# Mutating a minibinder against a UpxY family antiterminator

The target was a UpxY family transcription antiterminator from Flavobacteriaceae.

Target sequence: MPWFVICTKFKSEFKVAETLENNGFEVYCPSIISTRQWSDRKKRVKTPLFNSFVFINIAENSREKVFEFINNSRYLFWLRKPAVVRDSEIEVLKEWMSNDQVDEARVSAISAGDKIIIANGNFKEQEAVVKEIGKQRMKLILPLLGFTINVKIKEIL

Starting binder: QEDYKEKAEKLYEKVLEVYFEVESEDAQYKAFLAMKLLMAIMNNEDEDAEEKLKEAKKLYEEVLEILKNQ

In silico complex, binder last:
């Protein structure tokens, strides 16, 4: 069953994800937790990794059912078809975002170098493309969306 | 220096508004490209922020023109 992308209003990502989850849909809104210094204490703030995107695992013929529960949202389309994310790519994101050793996560556009990696890589169609790109940094390439996610592994002092 | 992150956030919201209304594949593609450029700026993605913002503004204006004729 594929993962589609729901495009929400800005800063509505978590609310939309919660509403859909509460109504029985399987959704994923990847998030990062950052700390904000406030006087002599720290406050943890959760922000979405992708602005305005919520991923949903749903049968293609059931996609319109979500609009019974949410509004001001639209599926993301790419080249005459719904944008999709592969199961393996979602699994990597879940592993990274739940890993306490993963620090800093950033979303970037695919670069020319990333396209060369995809073109020259020997990977199965269904497998995520993950590349080590330096000291304590890894990149996940989402070719069907045209994004990369860069993460830094937490330094242990 | 300019606060490109704040400018990118404001434009991103505008791009989303037109994205929800466009019907043509060309407009959807251009809006999505603008969203990708602006996300990079909002994630503090470095050196090309001014150029990315200019390109995103151009794409947004093209989408507006398509929507106007829709």
């Amino acid at each position: 069953m594929p993962w589609f992308v729901i495009c929400t209003k800005f800063k509505s990502e978590f609310k939309v994800a919660e509403t859909l989850e509460n109504n029985g849909f399987e959704v994923y809104c990847p998030s990062i937790i950052s700390t904000r210094q406030w006087s002599d204490r720290k406050k943890r703030v959760k922000t979405p990794l992708f602005n305005s995107f919520v991923f949903i695992n749903i049968a293609e013929n059931s996609r319109e059912k979500v609009f019974e529960f949410i509004n001001n949202s639209r599926y993301l389309f790419w080249l005459r078809k719904p944008a999709v994310v592969r199961d393996s790519e979602i699994e990597v994101l879940k592993e990274w975002m739940s890993n306490d050793q993963v620090d800093e996560a950033r979303v970037s556009a695919i670069s020319a170098g990333d396209k060369i990696i995809i073109a020259n890589g020997n990977f199965k169609e269904q497998e995520a493309v993950v590349k080590e790109i330096g000291k304590q940094r890894m990149k996940l390439i989402l070719p069907l969306l045209g994004f990369t996610i860069n993460v830094k592994i937490k330094e242990i002092l | 220096q300019e606060d490109y992150k704040e400018k990118a956030e404001k434009l991103y919201e505008k791009v989303l508004e037109v994205y929800f209304e466009v019907e043509s594949e060309d407009a959807q593609y251009k809006a999505f490209l603008a969203m990708k450029l602006l996300m990079a700026i909002m994630n503090n993605e470095d050196e090309d922020a001014e150029e990315k913002l200019k390109e995103a503004k151009k794409l947004y204006e093209e989408v507006l023109e398509i929507l106007k004729n829709q």

All structures and binding outcomes here came from computation rather than experiment.

## Y12L/F20P

There was reason to expect that Y12L/F20P made binding much weaker, and no reliable pose emerged. In the binder's first helix, Tyr12 had hydrogen-bonded to target Asn51 and Ser52, while Phe20 had covered target Cys7 through Lys9, Ser73 and Arg74. Leucine cannot make those bonds and proline disrupts helices, so either could have contributed. The starting design remained the reference, the best so far.

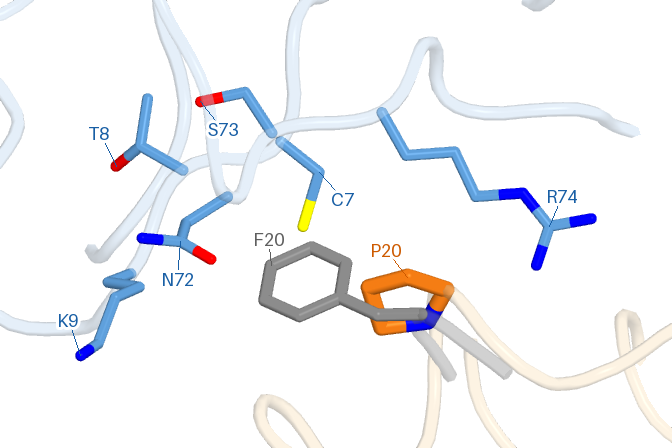
F20P overlaid on the earlier pose near target Cys7 and Arg74, with the old side chain gray, the new one orange and target residues blue. In every panel, a dashed line is a polar contact in that particular model; the text counts only contacts that most of the models share.

## Y19E/M39R

The predicted effect of Y19E/M39R on affinity was severely detrimental, leaving no trustworthy pose. Binder Tyr19 had rested against target Cys7, Arg74 and Leu76. Met39, in the second helix, had met target Phe50, Asn51, Phe53 and Phe147. Both mutations put charges into largely nonpolar surroundings, where shedding water was probably costly.

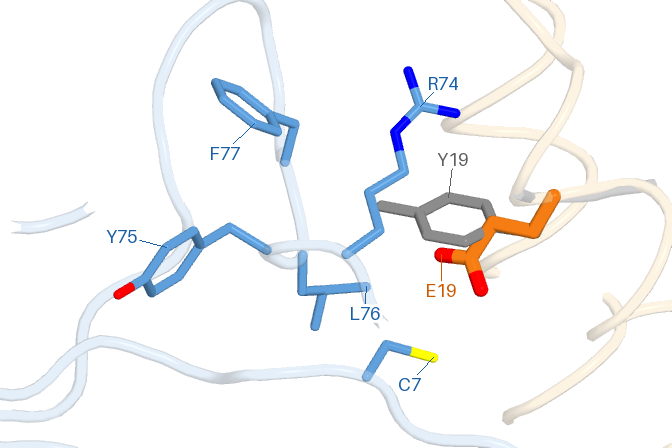
Y19E overlaid on the earlier pose near target Cys7, Arg74 and Leu76.

## E25M/M35N

With E25M/M35N, the binder was expected to bind far less tightly, and its placement became uncertain. In its second helix, Glu25 had formed a salt bridge with target Arg80, which methionine cannot do. Binder Met35 had only grazed target Cys7, but asparagine is a poor helix former and may have unsettled the fold.

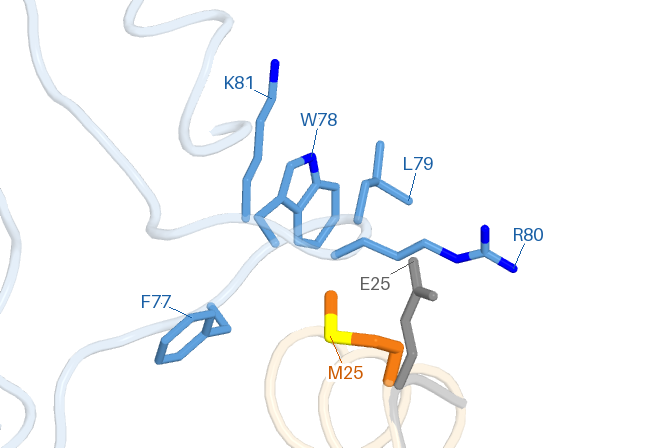
E25M overlaid on the earlier pose near target Trp78 and Arg80.

## E21L/F32L

Modelling suggested that E21L/F32L weakened binding greatly, with no dependable pose. Binder Glu21 had hardly reached target Arg74, whereas Phe32, in the second helix, had sat among target Phe53, Leu76, Trp78, Leu145 and Phe147. Leucine may have been too small for that hydrophobic patch, though it was not tested alone.

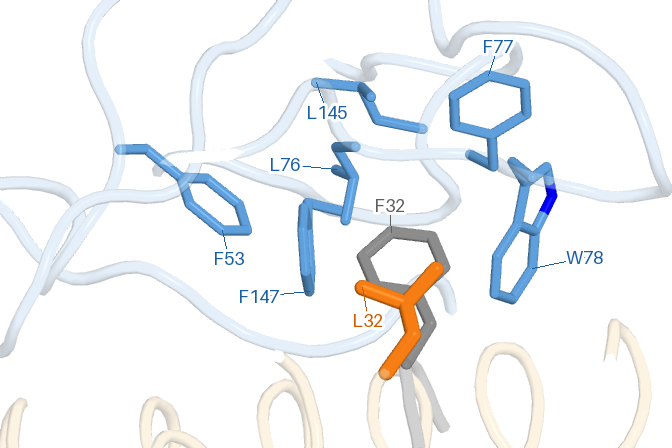
F32L beside target Phe53, Leu76, Trp78 and Phe147.

## A27G/E45D

The computed effect of A27G/E45D on affinity was beneficial, and this mutant became the reference. Binder position 27, in the second helix, had no stable target contact before or after, and the new loop residue Asp45 merely brushed target Ser108. Elsewhere, binder Leu16, Phe20 and Met35 gained packing on target Lys9, Asn72 and Cys7, respectively. The mutated residues' own contacts did not explain the gain.

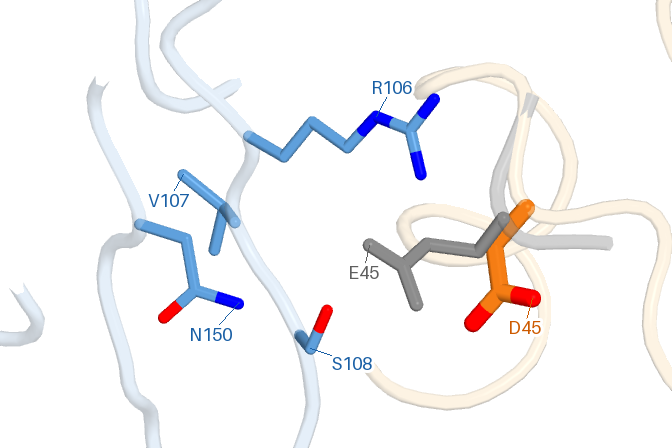
E45D near target Arg106, Val107 and Ser108.

## Y12S/E13M

Carrying Y12S/E13M, the binder was predicted to bind much less tightly and had no convincing pose. Serine kept a hydroxyl at binder position 12, but was probably too short to replace tyrosine against target Phe10, Asn51 and Ser52. Neighboring binder Glu13 had only skimmed target Phe10. The reference stood.

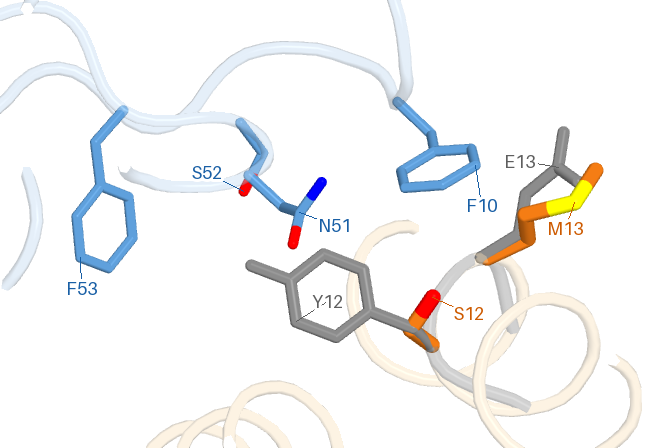
Y12S/E13M overlaid on the earlier pose near target Phe10, Asn51 and Ser52.

## Y19Q/Q28Y

There was reason to expect weaker binding from Y19Q/Q28Y, which was set aside. Binder Gln19 kept contact with target Leu76 and a hydrogen bond to the Phe77 backbone, but lost tyrosine's contacts with Cys7, Arg74 and Tyr75. In the second helix, binder Tyr28 reached target Trp78, Phe147 and the Leu145 backbone, where glutamine had only brushed Arg74 and Phe77. That apparently did not offset the losses, which included some of binder Phe20's packing.

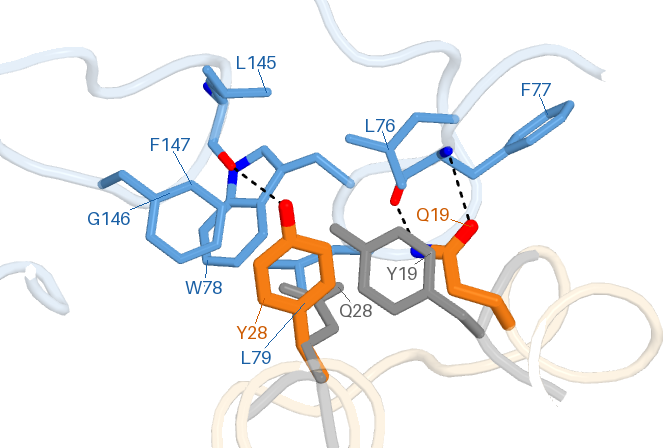
Y19Q/Q28Y near target Leu76, Trp78 and Phe147, with the old binder overlaid on the new pose.

## Y19K/K36V

For Y19K/K36V, the predicted effect on affinity was strongly detrimental. Like glutamine, binder Lys19 held target Leu76 and Phe77 but let go of Cys7, Arg74 and Tyr75, suggesting that the aromatic ring mattered. In the second helix, binder Val36 touched target Ser108 and Phe147, but lacked lysine's packing on Trp78 and its hydrogen bond to the Leu145 backbone.

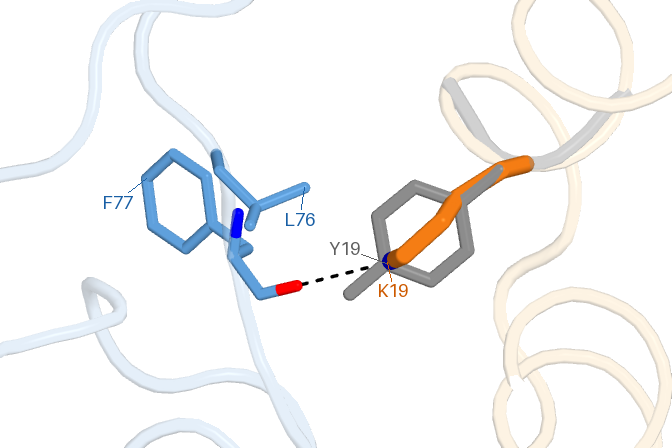
Y19K near target Leu76 and Phe77, with the old binder overlaid on the new pose.

## F20Q/E21R

With F20Q/E21R, the binder was expected to bind about as tightly, so the reference stayed. Binder Gln20 covered less of the target than phenylalanine, but still packed on Ser73 and Arg74 and added a hydrogen bond to the Cys7 backbone, perhaps in compensation. Binder position 21 remained only marginally in contact with target Arg74.

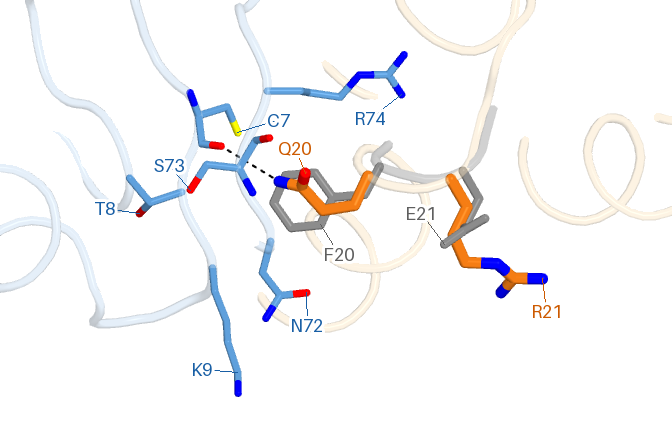
F20Q/E21R near target Cys7, Ser73 and Arg74.

## E9L/Y12F

The models indicated that E9L/Y12F made binding weaker. In the binder's first helix, Leu9 lay against target Phe10, as glutamate had. Binder Phe12 preserved tyrosine's packing but, lacking the hydroxyl, lost the hydrogen bonds to target Ser52 and the Asn51 backbone. That loss was the likelier cause, although the mutations were not separated.

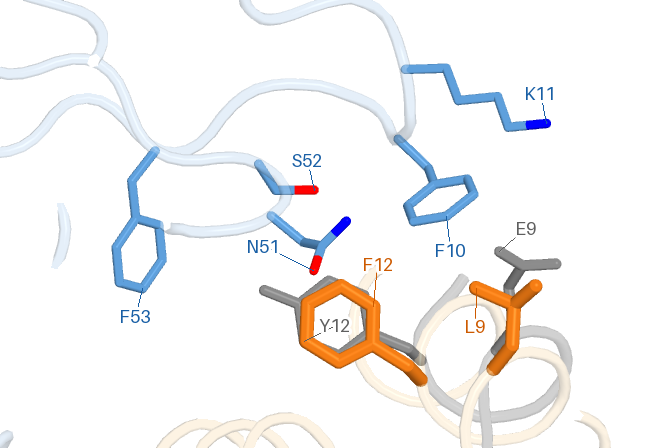
E9L/Y12F near target Phe10, Asn51 and Ser52.

## K36R/N43E

The modelled effect of K36R/N43E on affinity was sharply detrimental. Binder Arg36 still packed on target Trp78 and Phe147, but hydrogen-bonded to the backbone of Gly146 instead of Leu145. Late in the second helix, binder Glu43 stayed as loosely engaged as asparagine near target Leu49 and Val107, and binder Met42 lost target Asn51. These modest shifts did not clearly account for so large a drop.

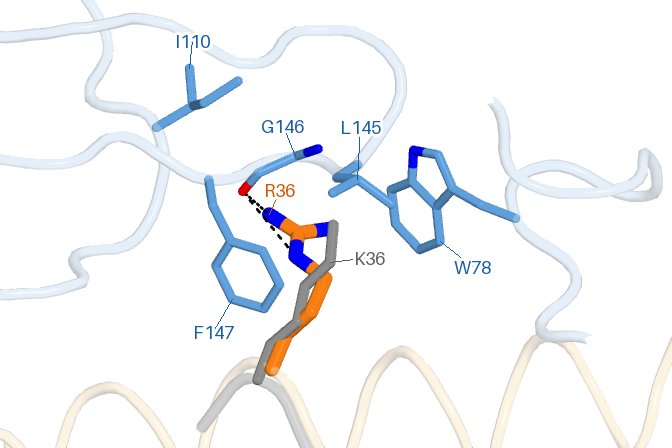
K36R beside target Trp78, Leu145, Gly146 and Phe147.

## L16T/N43K

With L16T/N43K, the binder was expected to bind more tightly, making this the new reference. In its first helix, Thr16 gave up leucine's firm packing on target Lys9, Phe10 and Ser52. Binder Lys43, however, hydrogen-bonded to the target Pro48 backbone, packed on Val107 and formed a backbone-to-backbone bond with it. Binder Asn44 also bonded to the target Ala105 backbone. Lysine's long reach and hydrogen-bond-donating tip plausibly suited this site.

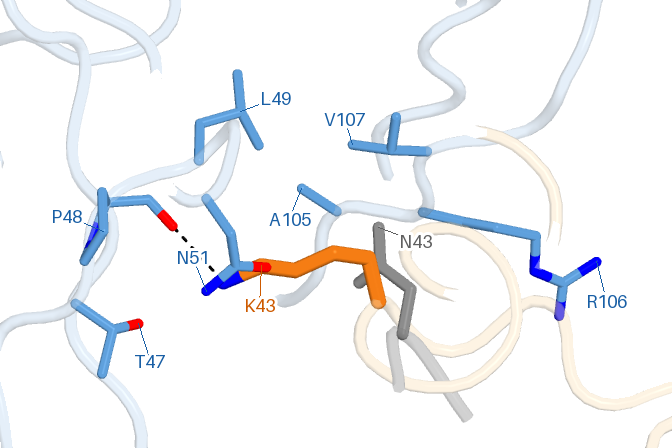
N43K near target Pro48, Asn51 and Val107.

## V22A/D45I

There was reason to expect that V22A/D45I weakened binding greatly. Binder Ala22, in the loop between the helices, kept valine's backbone hydrogen bond to target Arg74. Binder Asp45 had by now settled against target Arg106 and hydrogen-bonded to Ser108, whereas isoleucine made no lasting contact. Binder Lys43 also lost its backbone bond to target Val107. Removing a polar anchor may have loosened this end of the interface.

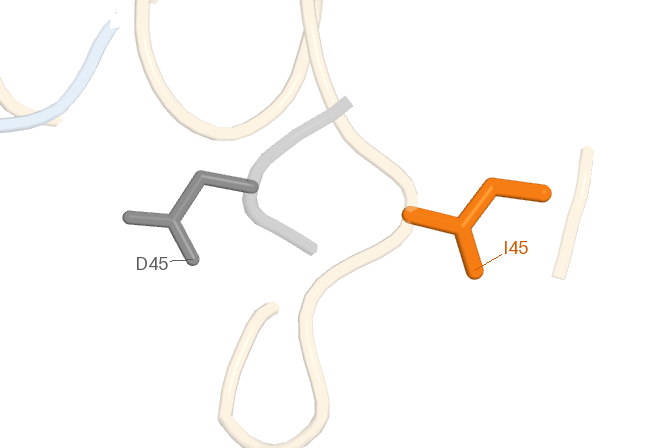
D45I with the old binder overlaid on the new pose and no target residue close enough to draw.

## Q28M/A40T

The predicted effect of Q28M/A40T on affinity was beneficial, and both mutations were carried forward. Two lightly engaged positions in the binder's second helix gained firmer contacts. Met28 packed on target Arg74 and Phe77, while Thr40 packed on target Ser108 and hydrogen-bonded to the Ala109 backbone. Methionine's flexible nonpolar chain and threonine's hydroxyl could each have helped. Binder Lys43 also gained a bond to target Asn51, while losing its backbone bond to Val107.

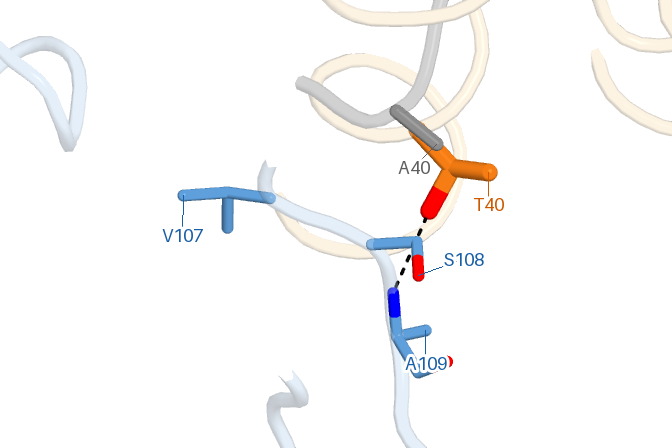
A40T beside target Val107, Ser108 and Ala109.

## E9D/N44R

With E9D/N44R, the binder was expected to bind less tightly. Binder Asp9 still touched target Phe10. In the loop, binder Asn44 had packed on target Arg106 and hydrogen-bonded to the Val107 backbone, but Arg44 only grazed Arg106 and Ser108. The missing bond and repulsion between the arginines were both plausible costs.

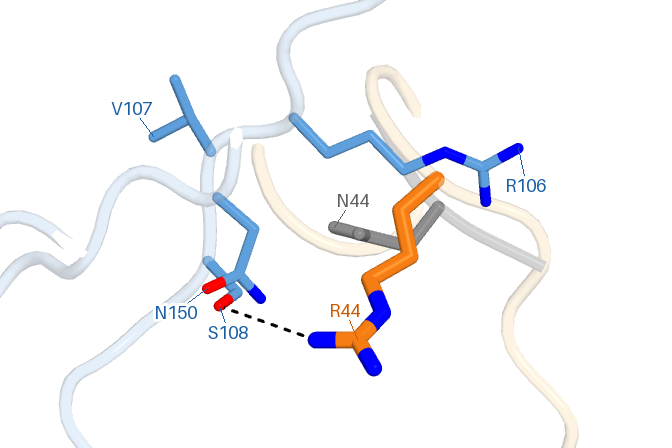
N44R near target Arg106, Val107 and Ser108.

## Y12L/M28Q

Predictions suggested that Y12L/M28Q made binding weaker. Binder Leu12 still packed on target Phe10 and Asn51, but lost Ser52 and tyrosine's hydrogen bonds. Returning binder position 28 to glutamine loosened its contact with target Arg74 and Phe77. A pose survived here, unlike with Y12L/F20P, hinting that proline had added to that earlier loss, though the backgrounds differed.

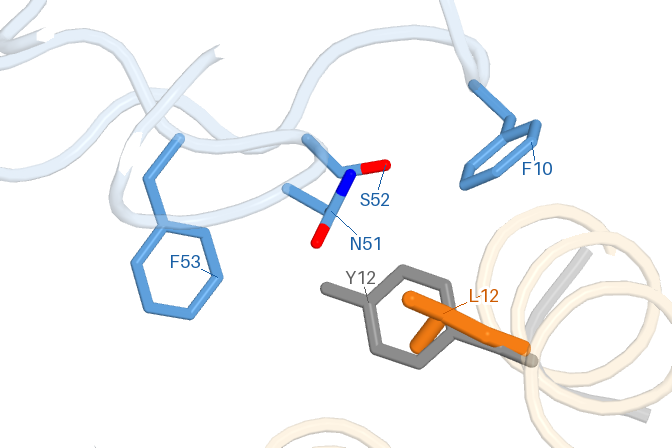
Y12L near target Phe10, Asn51 and Ser52.

## What the target wants from a binder

The best design carried L16T/A27G/Q28M/A40T/N43K/E45D. It had a confidently modelled interface and was predicted to bind far better than the start.

Final binder: QEDYKEKAEKLYEKVTEVYFEVESEDGMYKAFLAMKLLMTIMKNDDEDAEEKLKEAKKLYEEVLEILKNQ

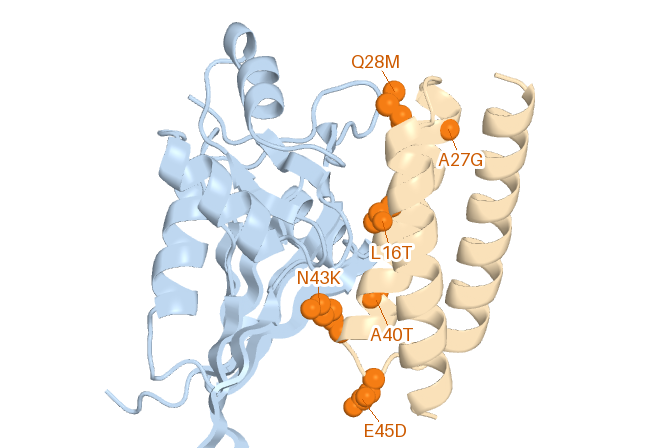
The final complex, with the target pale blue, the binder pale orange and side chains that differ from the start as orange spheres.

Because mutations came in pairs, preferences at single positions remained inferences. The predictions favored tyrosine at binder positions 12 and 19, combining ring packing with hydrogen bonds around target Asn51/Ser52 and Arg74 through Phe77. They also favored large nonpolar residues, Phe32 and Met39, against the target's patch around Phe53 and Phe147, with Met28 on Arg74 and Phe77.

Around that core, the models preferred polar binder residues with specific partners: Glu25 for target Arg80, and Lys36, Thr40, Lys43 and Asn44 for the target backbone at Leu145, Ala109, Pro48 and Val107. Aspartate was preferred to isoleucine at binder position 45, while position 20 tolerated glutamine alongside E21R.

The predictions argued against replacing either tyrosine, shrinking Phe32, putting charge into the hydrophobic patch, placing proline in the first helix, or setting arginine beside target Arg106.